Reshaping a minibinder against a Dyadobacter DUF3800 protein

The surface we are looking at belongs to a DUF3800 domain-containing protein from Dyadobacter: a stretch of strands bearing hydrophobic and polar side chains, bordered by loops rich in charge. An 84-residue minibinder covered it, mainly with its first helix.

The target: MSVSSYDTIRVSADAYGDSFAGIEILDSHKFYSEGKNGKFELRTFITRVKDDPEKGLFNLGFGAWDEVRQIVDDRLRTRNDDMKQILGTVAAIALDFLKKYPVAHLYAEGSTFARTRLYQREISKILEELPIDLQLHGLIRKEDIGFIEFRKGIHFDGFLLSVRNS

The starting binder: DDDDDDDDDEDDADFFRVRLIKRWIRIIYRFYKFRLREQGESPEDLKEFKRDFLKDVKRLLDRYFDSDSVKEELIEFLEKLIEQ

In silico complex, binder last:
């Protein structure tokens, strides 16, 4: 991956206790955004619904860690002008997860319309660098269209990454 | 839509949990429809999927939520989602 990224540190799922009934945390990492607006600890979460019979669907999210409240804020913006590096870091985590769990489908969407647009812009830049055995779909919520193969020029509401034919 | 993320309630913890579960229900529903479509779904397969999905989610809600009013709200949301 030619996209710049931050170094990450794994965080044990045990650190989160029983924060969400019915949701299991499979993977979490932390890293730091540091710039003009200060230093922010960011954390990623790959989660699934407990007892989901299909076991193959996971959600990837991230946000700023609130040390005092012990929660993640997925709407906070650091404004350190490093969104490309942040998303490159999240993408690397996603790719590593799929190497470990090749049957997984990894879903992500932005917490806001604007963040989803940023995700799509960065995804479009790395699309040709995506390993050939991976497949990317975009979600179109309108008219209940659902997931279709990712294409430039279409505004998607979310993104699904998987190993081809999984 | 995204201008008042959810209904305005006094209990922030329950409100937040309900919002997250609704989001997850939507994603799971759309993902399973996508998987079914990849396998060459028939109209009959889709009807069966919707019935089974409703049943399975109700079972999960009963397992993880104690409040009857919260469960009723989530079931109503689920039923509206499936009608689409």
């Amino acid at each position: 991956m030619s996209v710049s990224s931050y170094d990450t540190i794994r965080v044990s799922a045990d650190a989160y206790g029983d924060s969400f009934a019915g949701i299991e945390i499979l993977d979490s990492h932390k890293f730091y955004s540091e710039g003009k607006n200060g230093k922010f600890e960011l954390r990623t979460f790959i989660t699934r619904v407990k007892d989901d019979p299909e076991k193959g669907l996971f959600n990837l999210g991230f946000g700023a860690w609130d040390e005092v409240r012990q929660i993640v804020d997925d709407r906070l913006r650091t404004r350190n002008d490093d969104m490309k590096q942040i998303l490159g870091t999240v993408a690397a985590i996603a790719l590593d997860f799929l190497k470990k769990y090749p049957v997984a489908h990894l879903y992500a969407e932005g917490s806001t319309f604007a963040r989803t647009r940023l995700y799509q812009r960065e995804i479009s830049k790395i699309l040709e660098e995506l390993p050939i055995d991976l497949q990317l779909h975009g979600l179109i919520r309108k008219e209940d269209i659902g997931f279709i193969e990712f294409r430039k020029g279409i505004h998607f509401d979310g993104f699904l990454l998987s190993v081809r034919n999984s | 839509d995204d201008d008042d993320d959810d209904d305005d309630d006094e209990d922030d913890a329950d409100f937040f949990r309900v919002r997250l579960i609704k989001r997850w229900i939507r994603i799971i529903y759309r993902f399973y429809k996508f998987r079914l479509r990849e396998q060459g779904e028939s109209p009959e397969d889709l009807k069966e999927f919707k019935r089974d999905f409703l049943k399975d989610v109700k079972r999960l809600l009963d397992r993880y939520f104690d409040s009857d009013s919260v469960k009723e709200e989530l079931i109503e949301f689920l039923e509206k989602l499936i009608e689409q």

Every structure and binding effect here was computed, not measured. Each mutant was made from, and compared with, the best design so far, which I will call the parent.

Mutant 1. D9K reversed the charge of binder Asp9, a loop residue without a lasting target contact. The replacement left the predicted stability of the complex about unchanged. Lys9 found no partner either, which probably explains the indifference, and Asp9 stayed.

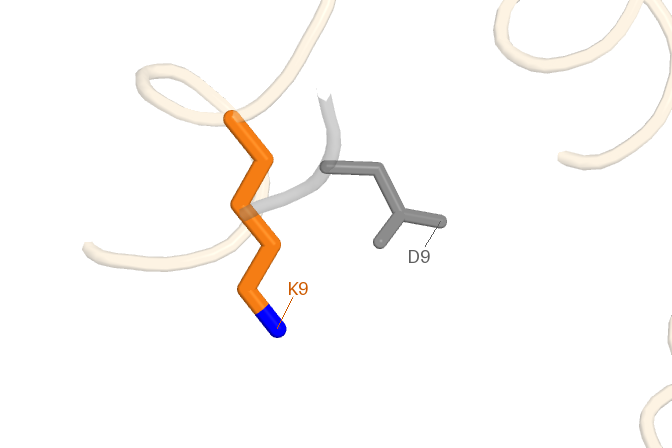
D9K, with no target residue near enough to draw; close-ups show old side chains in gray, new ones in orange and target residues in blue. Throughout, dashed lines are the polar contacts of just the one model drawn; the discussion ignores those that don't recur across predictions.

Mutant 2. I28P put proline into the binder's first helix, where Ile28 had rested against target Val49. Mutant and parent were predicted to bind about equally. Pro28 leaned on target Leu57 instead, and contacts gained elsewhere may have offset proline's usual cost to a helix. It was not kept.

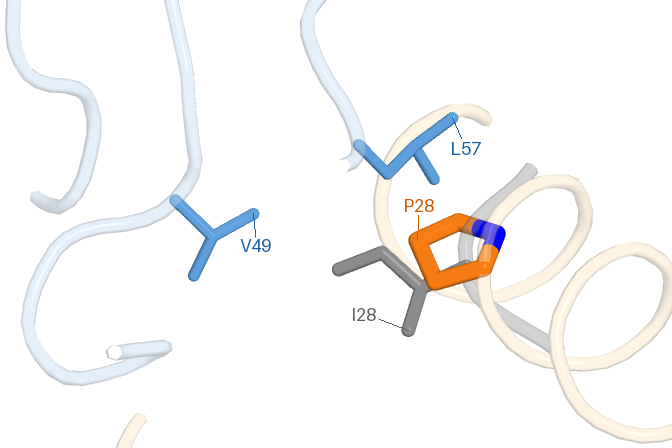
I28P, with target Val49 and Leu57.

Mutant 3. F16I/I27V/F31Y/K33R changed four binder residues. On the target, Phe16 had touched Phe20; Ile27, Tyr107; Phe31, Leu57, His105 and Leu160; and Lys33, Asp144. With these replacements, the modelled binder appeared to match the parent. Tyr31 added a hydrogen bond to His105, Val27 and Arg33 preserved the old contacts, and Ile16 only grazed target Ile71. Gains and losses may have cancelled, and the parent stood.

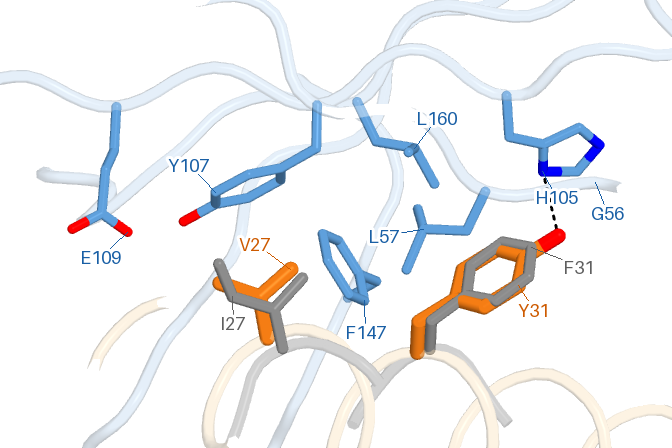
F31Y and I27V, with target Leu57, His105, Tyr107 and Leu160.

Mutant 4. F31T removed the binder ring lying against target Leu57, His105 and Leu160. This mutant was predicted to bind about as strongly as the parent. Thr31 made no stable contact, but the binder shifted, bringing its Phe16 against target Phe45, Val72 and Asp74, perhaps in compensation. Phe31 stayed.

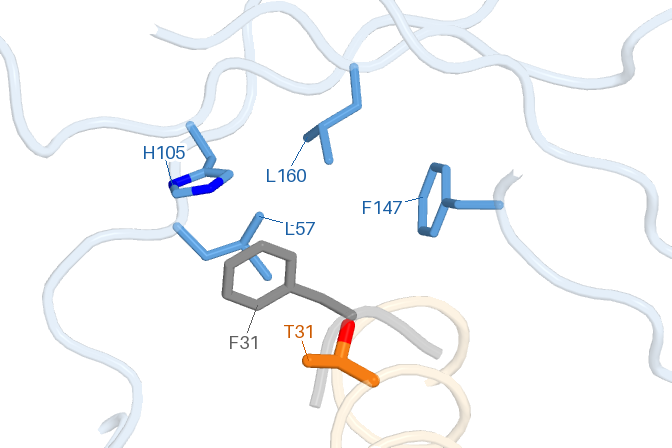
F31T, with target Leu57, His105, Phe147 and Leu160.

Mutant 5. W24Q replaced a binder tryptophan spread across target Ile23, Thr47, Arg48, Val49, Phe58 and Asn59. Computed binding was stronger than the parent's. Gln24 still touched Ile23, Val49 and Asn59, and it hydrogen-bonded to Thr47. This partly polar patch seemed to suit a slim amide better than a bulky ring. The mutant became the parent.

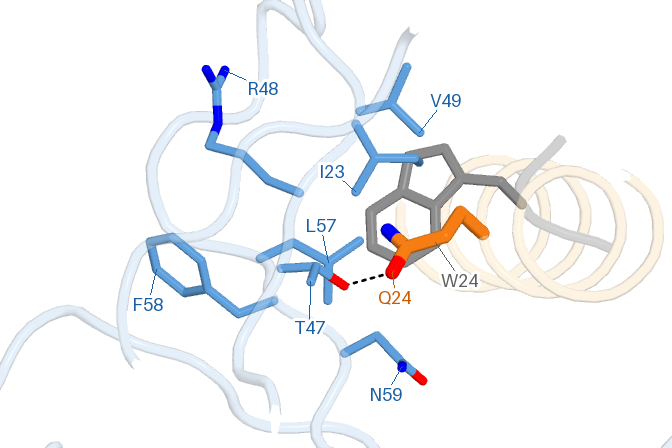
W24Q, with target Ile23, Thr47, Val49 and Asn59.

Mutant 6. E10D shortened binder Glu10, a loop residue with no regular target partner. The binder's predicted hold was essentially unchanged. Asp10 carried the same charge and was just as unengaged, so there was presumably little to gain. Glu10 remained.

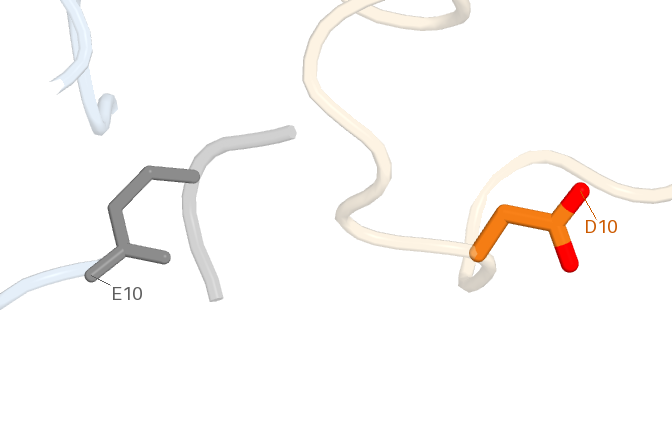
E10D, with no target residue near enough to draw.

Mutant 7. I28L moved a branch in binder Ile28, which now touched target Val49, Asp52 and Leu57. The replacement was predicted to stabilize the complex. Leu28 had the same neighbours, so its contacts alone do not explain the gain. Leucine's greater liking for helices may have helped, as may a new contact between binder Phe16 and target Ile71. Leu28 was carried forward.

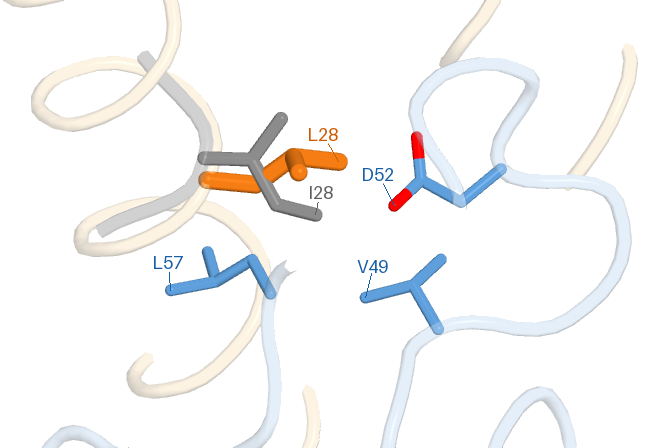
I28L, with target Val49, Asp52 and Leu57.

Mutant 8. I21L made the same exchange at binder Ile21, beside target Ile23. Mutant and parent bound about equally in the prediction. Leu21 still met Ile23, which apparently accepted either shape, and the parent was retained.

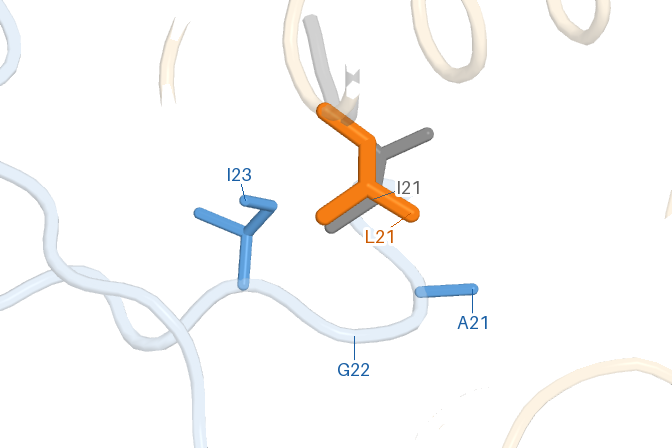
I21L, with target Ala21, Gly22 and Ile23.

Mutant 9. L28A trimmed the binder leucine lying against target Val49, Asp52 and Leu57. With alanine in place, the modelled binder appeared to underperform the parent. Ala28 only brushed Leu57, suggesting that a methyl group was too short for a patch that leucine, isoleucine and even proline had reached. Leu28 stayed.

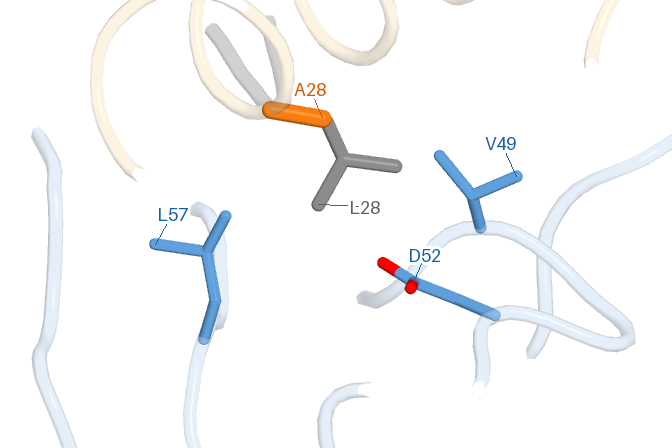
L28A, with target Val49, Asp52 and Leu57.

Mutant 10. F31I put a branched aliphatic side chain where binder Phe31 met target Leu57, His105 and Leu160. This mutant was predicted to bind far more weakly than the parent. Ile31 touched target Leu57 and Phe147 but neither His105 nor Leu160, and binder Phe34 lost target His137. Losing the ring cannot be the whole story, since threonine had been tolerated. That, however, was in an earlier parent, with a shift that may have compensated. Phe31 was retained.

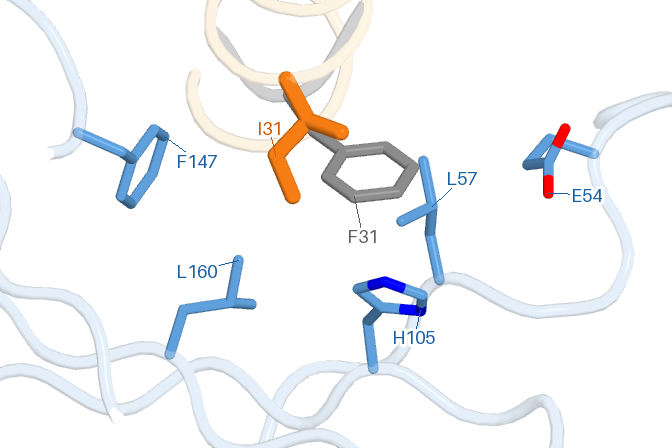
F31I, with target Leu57, His105, Phe147 and Leu160.

Mutant 11. F65K placed a charge at binder Phe65, a loop residue resting on target Ala21. Computed binding was weaker than the parent's. Lys65 found no lasting partner, the binder shifted, and its Phe16 left target Ile71. The ring may have helped seat this edge of the interface, and it stayed.

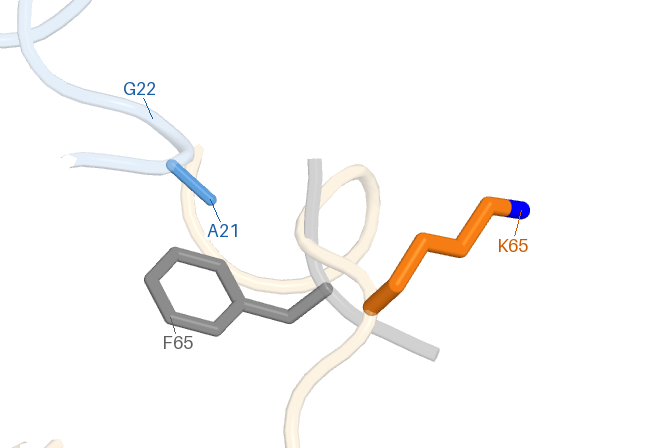
F65K, with target Ala21 and Gly22.

Mutant 12. I27T introduced a smaller, polar side chain where binder Ile27 touched target Leu57 and Tyr107. The predicted hold tightened. Thr27 kept both contacts, while binder Gln24 gained a hydrogen bond to target Asn59 and binder Arg23 a salt bridge to target Asp74. Threonine may have helped these polar neighbours settle. Size alone seems a doubtful explanation, since valine had brought no gain, albeit among other replacements. This mutant became the parent.

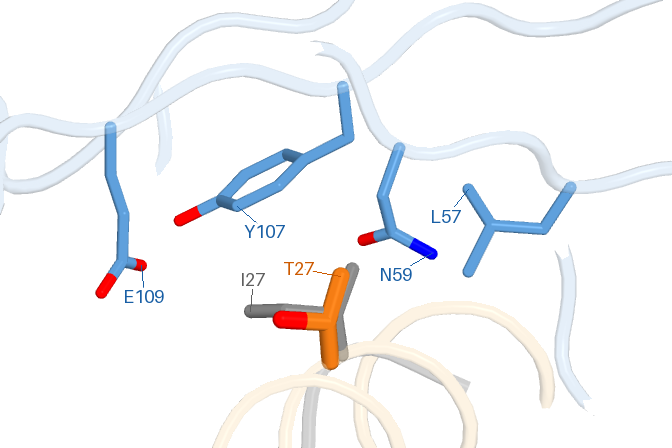
I27T, with target Leu57, Asn59, Tyr107 and Glu109.

Mutant 13. R30D/F31Y/Y32K/F34W changed a cluster in the binder's first helix. Arg30 had touched target Leu139 and the like-charged Arg141, and Phe31 target Gly56, Leu57, His105 and Leu160. Tyr32 had met target Asp52 and Glu54, hydrogen-bonding to the former, and Phe34 target His137 and Phe147. Together, the replacements were predicted to stabilize the complex. Asp30 formed a salt bridge with Arg141, and Lys32 with both Asp52 and Glu54. Tyr31 hydrogen-bonded to His105 but left Leu160, while Trp34 covered His105 and Leu160 as well as the old partners. Better charge matching and broader aromatic packing are plausible reasons, though no single replacement can take the credit. All four were carried forward.

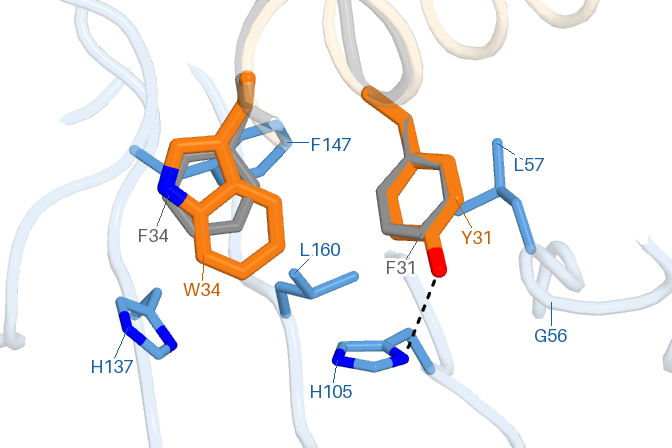
F31Y and F34W, with target Leu57, His105, His137, Phe147 and Leu160.

Mutant 14. Y29L replaced binder Tyr29, a helix residue with no persistent target contact. Mutant and parent were predicted to bind alike. Leu29 was equally uninvolved, probably because this position lay outside the binding face. Tyr29 stayed.

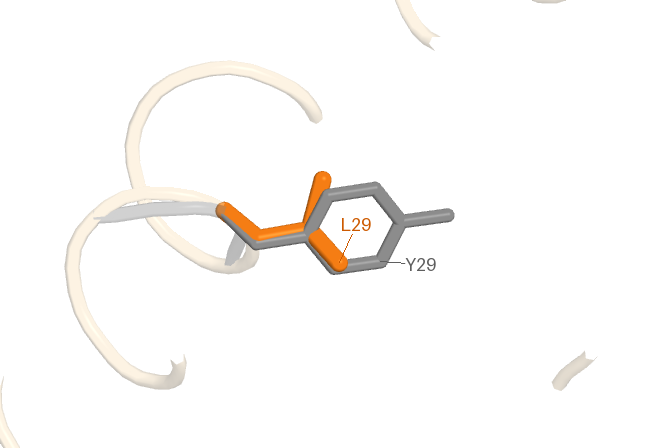
Y29L, with no target residue near enough to draw.

Mutant 15. D11T removed the charge of binder Asp11, a loop residue that only skimmed target Arg69. With threonine in place, the modelled binder appeared to match the parent. Thr11 lost that faint contact, which had presumably contributed little, and was not adopted.

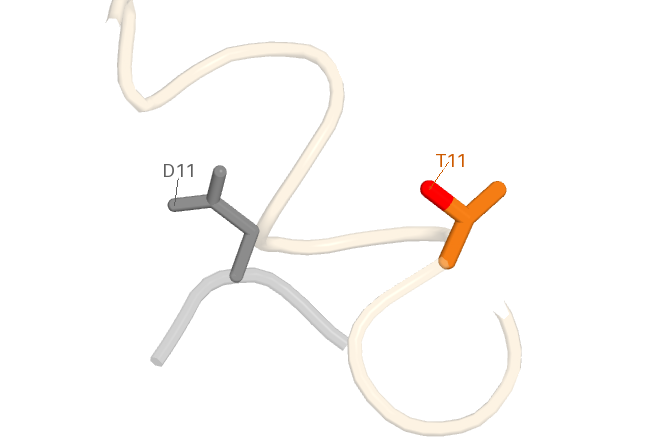
D11T, with no target residue near enough to draw.

Mutant 16. R17Q replaced binder Arg17, which hydrogen-bonded to the backbone of target Ser19. This mutant was predicted to bind about as strongly as the parent. Gln17 lay against Ser19 and bonded to the backbone there and at target Asp18, so a neutral donor seemed to serve as well as a charged one. Arg17 remained.

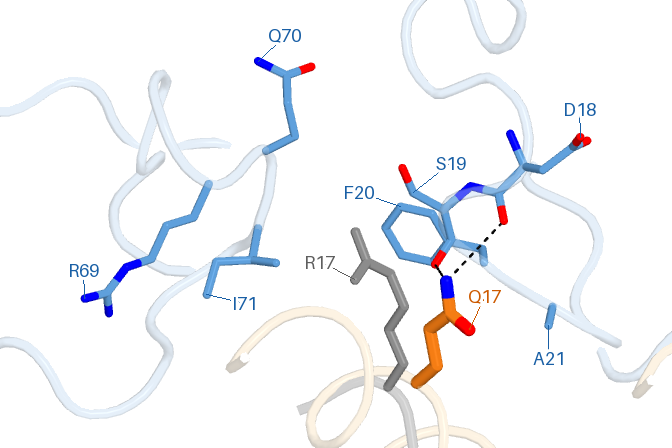
R17Q, with target Asp18, Ser19 and Phe20.

The best design overall was therefore mutant 13, which carried W24Q/I27T/I28L/R30D/F31Y/Y32K/F34W. It was predicted to bind far better than the starting binder, and its interface was modelled with confidence.

Its sequence: DDDDDDDDDEDDADFFRVRLIKRQIRTLYDYKKWRLREQGESPEDLKEFKRDFLKDVKRLLDRYFDSDSVKEELIEFLEKLIEQ

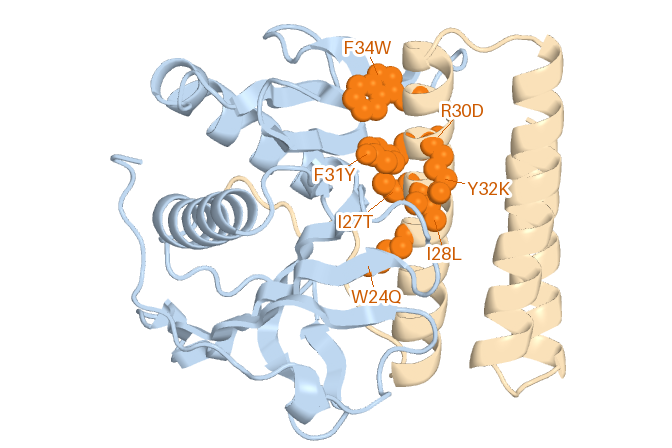
The whole final complex, with the target in pale blue, the binder in pale orange and side chains that differ from the start as orange spheres.

So what does this target want from a binder? The predictions favored a first helix whose chemistry followed the surface beneath it. That meant modest polar side chains at binder positions 24 and 27: glutamine bonding to target Thr47 and Asn59, and threonine against target Leu57 and Tyr107. At 28 they favored leucine, covering target Val49 and Leu57. Further along they favored, as a set, aromatic rings at 31 and 34 around target His105, an acid at 30 facing target Arg141, and a base at 32 facing target Asp52 and Glu54.

The predictions argued against shrinking binder position 28 to alanine, putting isoleucine at 31, or trading the ring at 65 for lysine. They were indifferent to the replacements tried at 9, 10, 11 and 29, where the binder scarcely met the target.